Biochemist: Which surface does this 92-residue minibinder cover on its target, a helix-destabilizing protein from Alphaproteobacteria?

The target sequence is: MLSFSLTGSIGCVLTAAPDELTLAISSVLDRDGEPSRVAWVLCAARDLGLRTKILQHLREGDLVSIEGEIEQRRRQVGDLAFHSVAFVARSIERLPSPSEGDAP

The starting binder is: MSEEEEIEELIEKLKEYIEELEGSDPEDVKEVLIEIMVKILNQFYKYLESKEKEEQARKNFKEIKKKKTIKEMKDAVIEMLKEILKQIEKNN

The predicted pose of the binder on its target:
Amino acid sequence: MLSFSLTGSIGCVLTAAPDELTLAISSVLDRDGEPSRVAWVLCAARDLGLRTKILQHLREGDLVSIEGEIEQRRRQVGDLAFHSVAFVARSIERLPSPSEGDAP
Amino acid sequence: MSEEEEIEELIEKLKEYIEELEGSDPEDVKEVLIEIMVKILNQFYKYLESKEKEEQARKNFKEIKKKKTIKEMKDAVIEMLKEILKQIEKNN
Repeated sequence: MLSFSLTGSIGCVLTAAPDELTLAISSVLDRDGEPSRVAWVLCAARDLGLRTKILQHLREGDLVSIEGEIEQRRRQVGDLAFHSVAFVARSIERLPSPSEGDAP
Repeated sequence: MSEEEEIEELIEKLKEYIEELEGSDPEDVKEVLIEIMVKILNQFYKYLESKEKEEQARKNFKEIKKKKTIKEMKDAVIEMLKEILKQIEKNN
């Protein structure tokens, strides 16, 4: 079982299936001695309570902390094979936005 | 592997995605449309400033979200991939 923890900004929330939300998260990648980079990560929310929370209480642009589990997925579309990693969210918490704060 | 060979591989991958999406029923590909867009965004825009990359990605997601049917979403993704391909081919 692989776990993940991710912090980032919600870029988009889409309904790709009736029992699943897809979240595109903009995450900042930092490495010592290098400029920050942005990567997009797809997270899936399948739990009904979690989906309801996202739809009712979260908005695109919100900074969030997501925890969950990593699943491997294989899909075939015609001759095209997709080998991917699904980041399945177990929990999502909204964080205070840095641009919102008047930090001391 | 040279940068030129990496670009050629990206071009071939883009063409492959476009061809498979054009030949597929929208319902069969709906779950992979956003995955394909994210993979290409991460690969194609890796050298753009982070702000420009995020702004471009947000515009792309907004256009996809506006579509009312899966067929329209598929067509929008295809057009975005084709535009990226044109940009890459102009720079070669």

Structural biologist: Mostly β-strands. The binder's first and second helices meet target V77, L80 and F82, while its second and third cover target L14, W40 and L42. All structures and binding effects here are computed, not measured. Each mutant is compared with the running best, initially the starting binder, and its mutations carry forward only if it does better.

Biochemist: In the binder's second helix, K39 grazes target F82, H83 and S84, while N42 packs on target W40 and hydrogen-bonds to its backbone. Does K39→S/N42→Y improve binding, or is it a liability?

Structural biologist: It's a large predicted liability, with no reliable placement on the target. Tyrosine may be unable to reproduce asparagine's backbone bond, though serine could contribute.

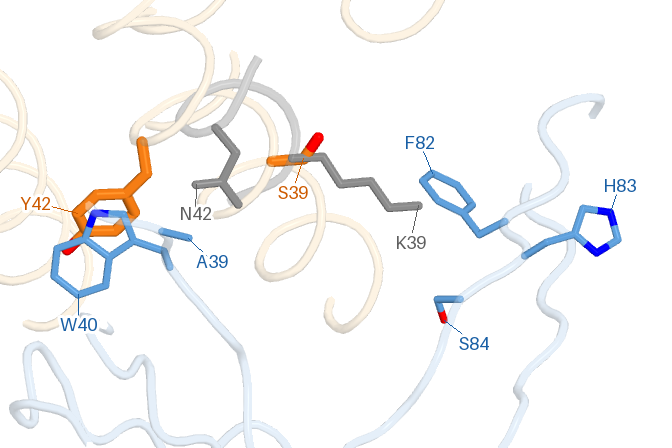
K39→S/N42→Y laid onto the starting pose near target W40 and F82, with old side chains gray, new ones orange and target residues blue. In every panel, a dashed line is a polar contact in that particular model; some don't hold up in repeat predictions, and the text doesn't count them.

Biochemist: Binder V29 rests on target V77. Does V29→Y/N42→F weaken binding?

Structural biologist: Yes, severely in the prediction, and the docking is uncertain. Phenylalanine has no polar group to offer target W40's backbone.

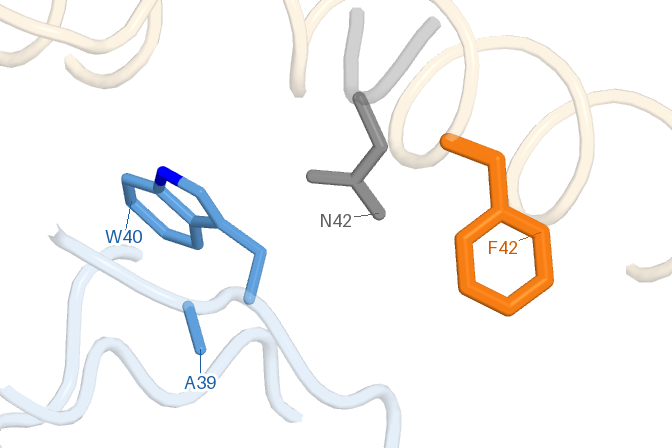
N42→F beside target A39 and W40.

Biochemist: Binder I34 packs against target L14 and L42. What's the verdict on I34→A/N42→F?

Structural biologist: Unfavorable: much weaker predicted binding, without a credible pose. Alanine probably underfills the hydrophobic patch, but replacing N42 is the recurring suspect.

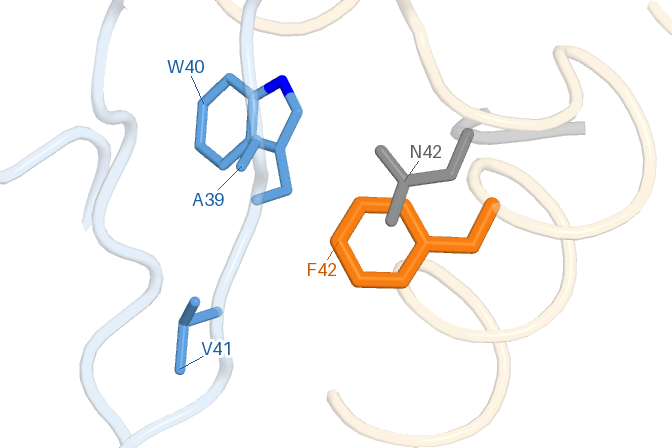
N42→F with target A39, W40 and V41.

Biochemist: First-helix E20 lies against target L80 and the similarly charged D79. Would you expect E20→N/I34→K to destabilise the complex?

Structural biologist: Yes, it is likely destabilised, and no dependable arrangement emerges. Putting lysine against the target's leucines may cost more than any relief of repulsion provides.

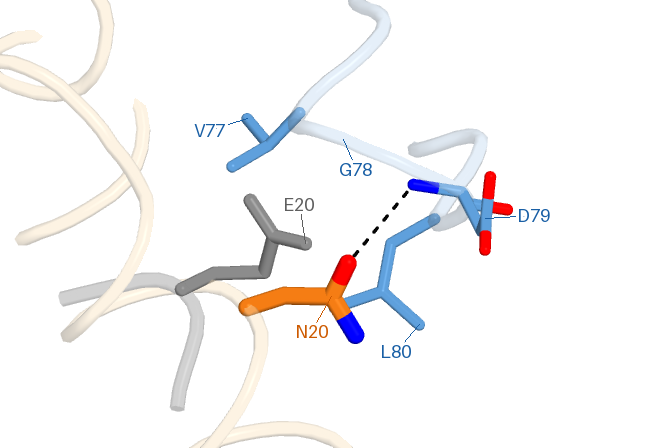
E20→N near target V77, G78, D79 and L80.

Biochemist: Binder I36 contacts target F82. In the third helix, K53 bonds to target V38's backbone, and F61 covers target C12, A24 and W40. Is binding enhanced by I36→L/K53→F/F61→I?

Structural biologist: No, it is predicted to diminish, leaving the pose unresolved. Isoleucine may cover that patch less well than a ring, though any of these mutations could matter.

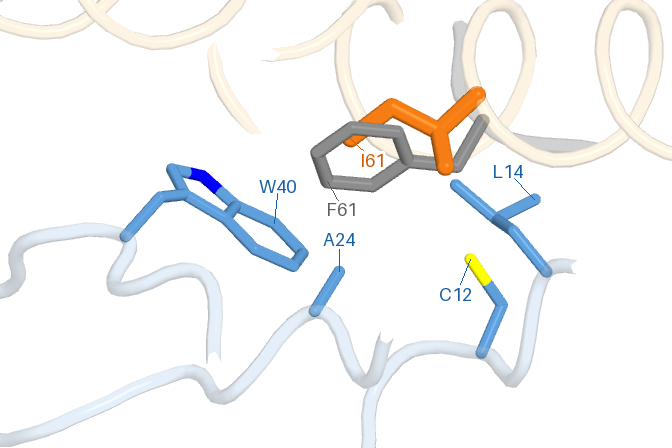
F61→I with target C12, L14, A24 and W40.

Biochemist: The binder's own V38 sits on target W40 and L42. Comment on whether I36→F/V38→D favours or disfavours binding.

Structural biologist: It strongly disfavours binding in the model, which finds no convincing fit. Burying aspartate is probably costly, and phenylalanine might crowd target F82.

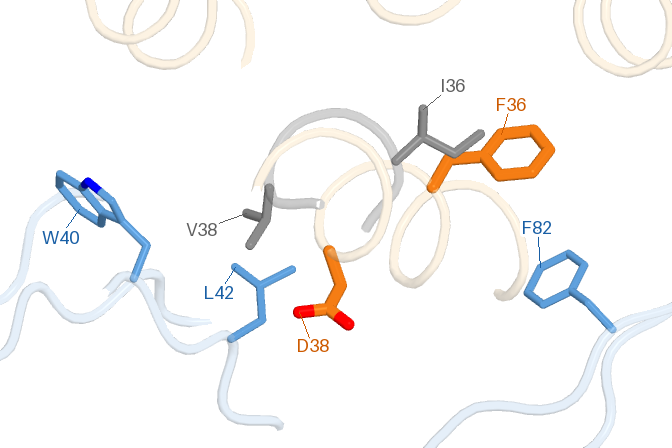
I36→F/V38→D beside target W40, L42 and F82.

Biochemist: Binder loop residue S24 brushes target V77, and K53 has its bond to target V38. Is S24→A/K53→R an improvement or a liability?

Structural biologist: Neither; it's predicted to be neutral, so it isn't kept. Neither new residue holds a lasting contact. Binder E54 leaves target W40, while binder E35 and K39 settle on target F82, perhaps compensating.

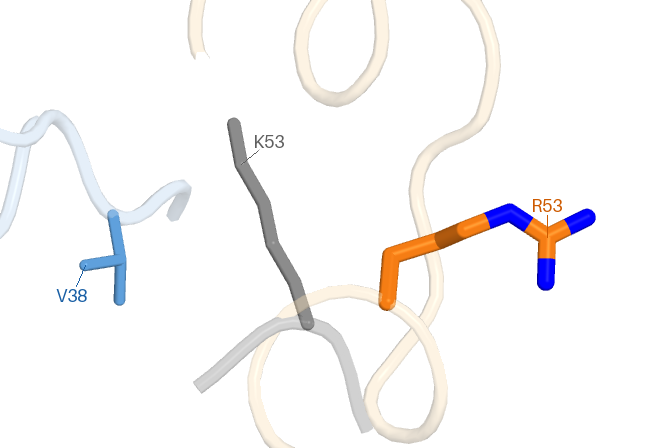
K53→R near target V38.

Biochemist: Binder V32 packs on target R75 and F82. Binder S50 touches target V38 and bonds to target S36's backbone. Does V32→S/S50→P weaken binding?

Structural biologist: No, it strengthens predicted binding, and becomes the running best. Both new residues only skim the target, but binder E20 and L21 now reach target V77, and binder E35 forms a salt bridge with target R73. The benefit may come from that reseating, which I can't assign to either mutation.

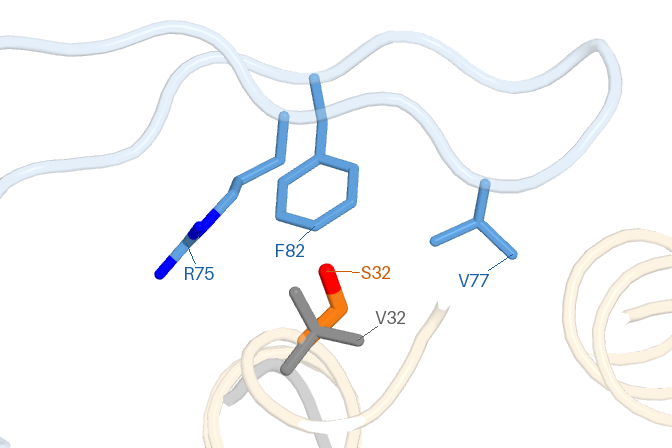
V32→S with target R75, V77 and F82.

Biochemist: Binder E20 now also bonds to target D79's backbone, and F61 still covers target C12, A24 and W40. What's the verdict on E20→Q/F61→I?

Structural biologist: Unfavorable: far weaker computed binding, with no trustworthy pose. Both mutants carrying F61→I suffer, suggesting the ring matters, although neither isolates it.

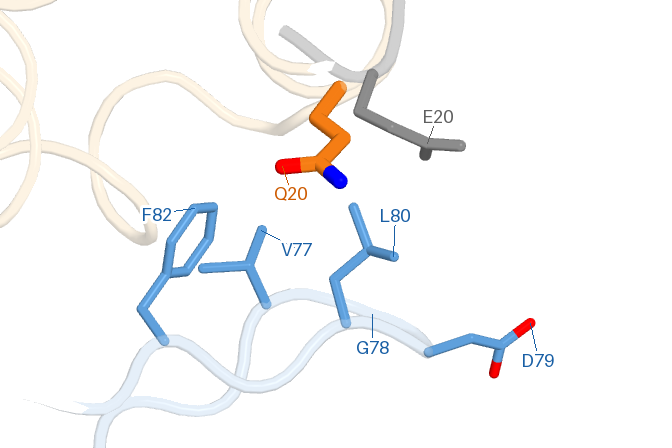
E20→Q near target V77, D79 and L80.

Biochemist: Binder S24 skims target V77 and G78. Third-helix K65 packs on target C12 and L14, bonds to V13's backbone and pairs with E60. Would you expect S24→T/K65→V to destabilise the complex?

Structural biologist: Yes, it is likely destabilised. Threonine gains a bond to target G78's backbone, but valine retains only target L14. Binder E54 and R58 also lose hydrogen bonds, to target S26 and I10 respectively. Lysine's reach and charge probably help anchor this helix.

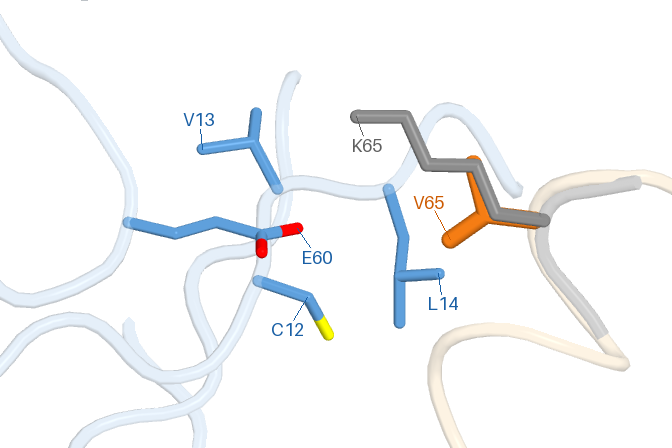
K65→V with target C12, V13, L14 and E60.

Biochemist: Binder Y45 packs on target R37 and V38, bonding to the latter's backbone, while E20 and S24 lie by the target's V77 region. Is binding enhanced by E20→F/S24→A/Y45→L?

Structural biologist: No, the prediction has it diminished. Phenylalanine packs on target V77 and L80 without the backbone bond, alanine makes no stable contact, and leucine just grazes target V38 and W40. Binder E35 also loses target R73. The forfeited polar contacts may explain the decline.

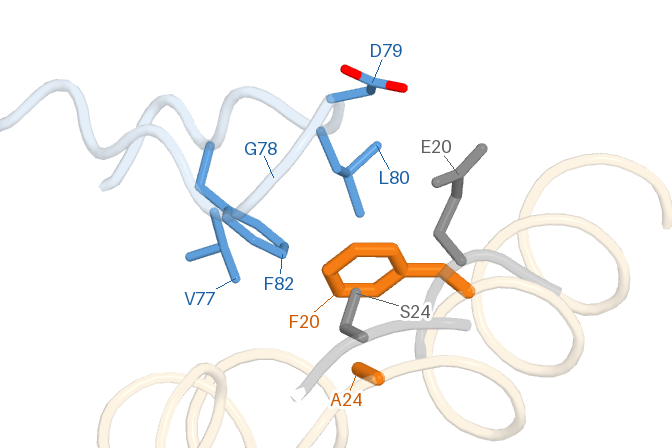
E20→F/S24→A near target V77, G78, D79 and L80.

Biochemist: Take binder E20 by target D79, I34 on the target's leucines and N42 on target W40. Does E20→K/I34→Y/N42→F favour or disfavour binding?

Structural biologist: It heavily disfavours predicted binding, and the placement is unreliable. Lysine might complement target D79, but N42's bonding group is gone again, and tyrosine may crowd the leucines.

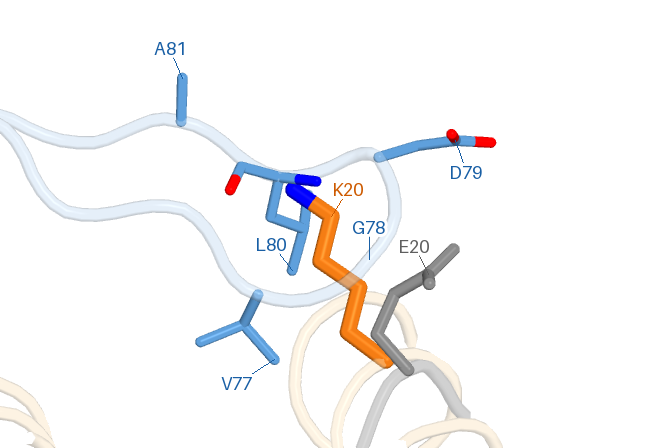
E20→K laid onto the running best's pose, near target V77, D79 and L80.

Biochemist: Binder L21 touches target V77, K30 has no regular partner, and Y45 lies on target R37 and V38. Does L21→R/K30→E/Y45→R improve binding, or is it a liability?

Structural biologist: It's a major liability in the model. R21 and E30 hold no lasting contacts, and R45 hardly reaches the target. Binder Y17 leaves target L80 and F82, and E20 leaves target V77. The first helix seems to lose its hydrophobic grip, which new packing by binder E31 and L41 apparently can't replace.

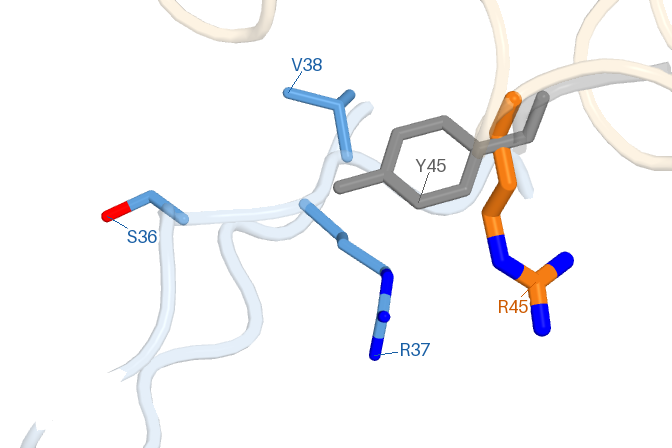
Y45→R with target S36, R37 and V38.

Biochemist: Binder E16 packs on target L80, A57 rests on target W40, and K53 now only brushes that tryptophan. Does E16→K/K53→A/A57→G weaken binding?

Structural biologist: No, predicted binding strengthens, making this the running best. Lysine keeps target L80, while alanine and glycine lightly touch target W40. Binder K39 gains packing on target F82, and Y45 loses it on target V38. Smaller residues might accommodate the tryptophan better, but the contacts offer no clear explanation.

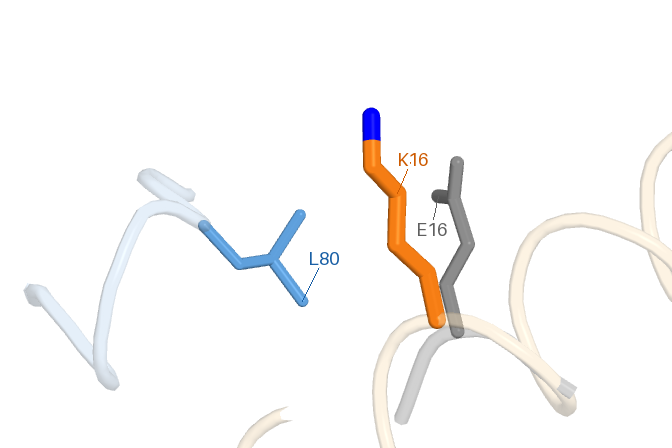
E16→K beside target L80.

Biochemist: Binder E35 forms salt bridges with target R73 and R75 and bonds to S84. Binder E20 lies along target V77, G78 and D79. What's the verdict on E20→A/E35→D?

Structural biologist: Indifferent: no real predicted change, so the running best stays. Aspartate keeps target R75 and S84 but misses R73. Alanine packs on target V77 and L80, and binder E31's backbone gains a bond to target R75. E20's backbone bond therefore looks dispensable here, perhaps because repulsion from target D79 disappears with it.

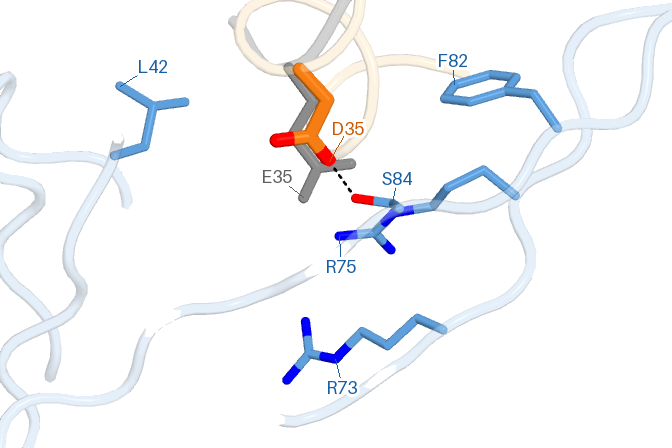
E35→D with target R73, R75 and S84.

Biochemist: Binder V38 contacts target W40 and L42, and binder K39 lies on target F82. Would you expect V38→A/K39→I to destabilise the complex?

Structural biologist: No, it is likely stabilised, and this becomes the running best. Alanine keeps only target L42, and isoleucine packs on target F82. A nonpolar side chain plausibly suits that ring better than lysine, while alanine shrinks its position without burying a charge. Their separate contributions are unknown.

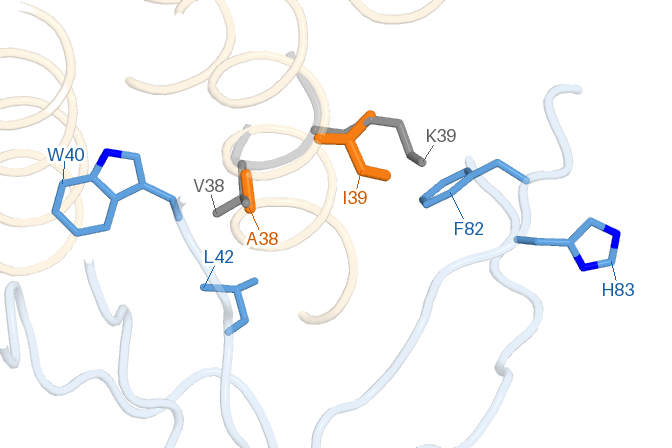
V38→A/K39→I with target W40, L42, F82 and H83.

Biochemist: Third-helix R58 bonds to target I10's backbone and packs on target G11 and W40. Binder E20 and E35 still face target D79 and the arginines, respectively. Is binding enhanced by E20→G/E35→K/R58→Y?

Structural biologist: No, it is predicted to fall sharply. Lysine packs on target L42 and S84 but brings positive charge beside R75, probably turning attraction into repulsion. Tyrosine keeps only target G11, glycine makes scant contact, and binder K16 leaves target L80.

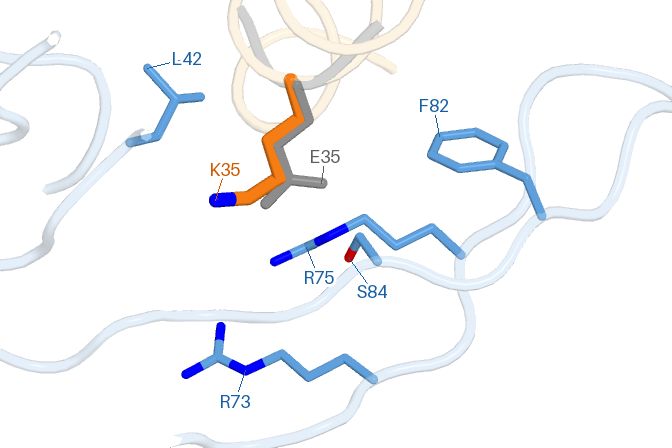
E35→K with target L42, R73, R75 and S84.

Biochemist: Binder E20 and N42 bond to the backbones of target D79 and W40, respectively. Comment on whether E20→L/N42→D favours or disfavours binding.

Structural biologist: It greatly disfavours modelled binding. Leucine packs on target V77 and L80, while binder L21 loses V77. Aspartate leaves target W40 for a salt bridge with target R37. It matches asparagine's size but lacks the amide donor, suggesting that hydrogen bonding matters here as well as fit.

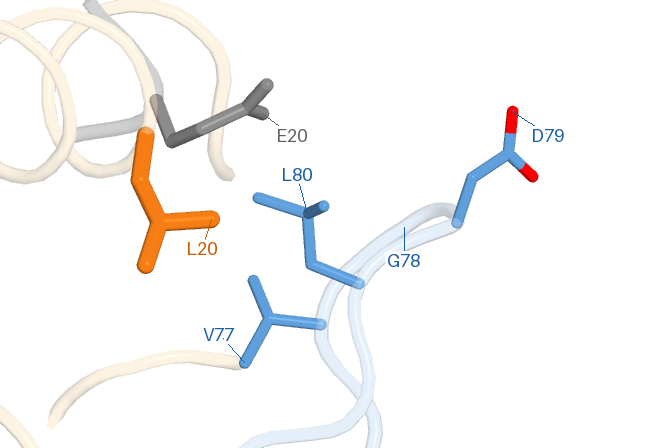
E20→L near target V77, G78, D79 and L80.

Biochemist: Which design comes out best overall?

Structural biologist: The one carrying E16→K/V32→S/V38→A/K39→I/S50→P/K53→A/A57→G. It has a confidently modelled interface and far better predicted binding than the start.

Its sequence is: MSEEEEIEELIEKLKKYIEELEGSDPEDVKESLIEIMAIILNQFYKYLEPKEAEEQGRKNFKEIKKKKTIKEMKDAVIEMLKEILKQIEKNN

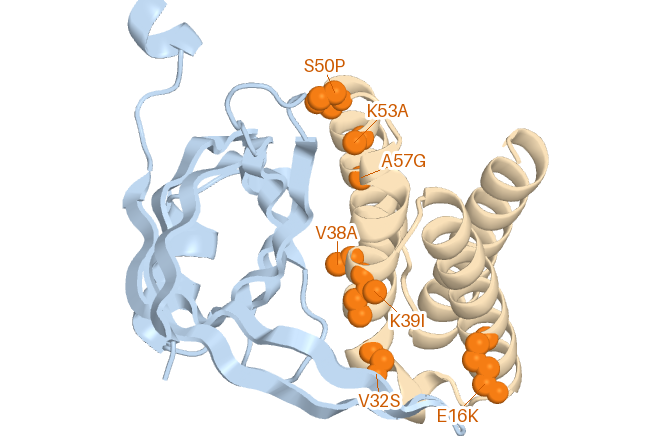
The whole final complex, with the target pale blue, the binder pale orange and side chains that differ from the start as orange spheres.

Biochemist: What does this target want from a binder?

Structural biologist: The predictions favour hydrophobic cover with well-placed polar anchors, though mutations always come in groups, so each preference is an inference. Binder Y17, L21, V29, I36 and I39 cover the target's V77, L80 and F82 patch. Binder I34 supplies an aliphatic side chain for target L14 and L42, and F61 a ring for target C12, A24 and W40.

For the anchors, they favour asparagine at binder position 42 against target W40's backbone, and an acid at 35 facing the target's arginines. Long basic residues at 58 and 65 reach the target's backbone, with K65 also pairing with target E60. Small residues fit at binder positions 32, 38, 53 and 57, and proline at 50.

The predictions argue against aromatics or aspartate at binder position 42, charge at 21, 34 or 38, lysine at 35, and isoleucine at 61. No mutant that replaces Y45 or E20 comes out ahead, even though E20 sits beside a like charge.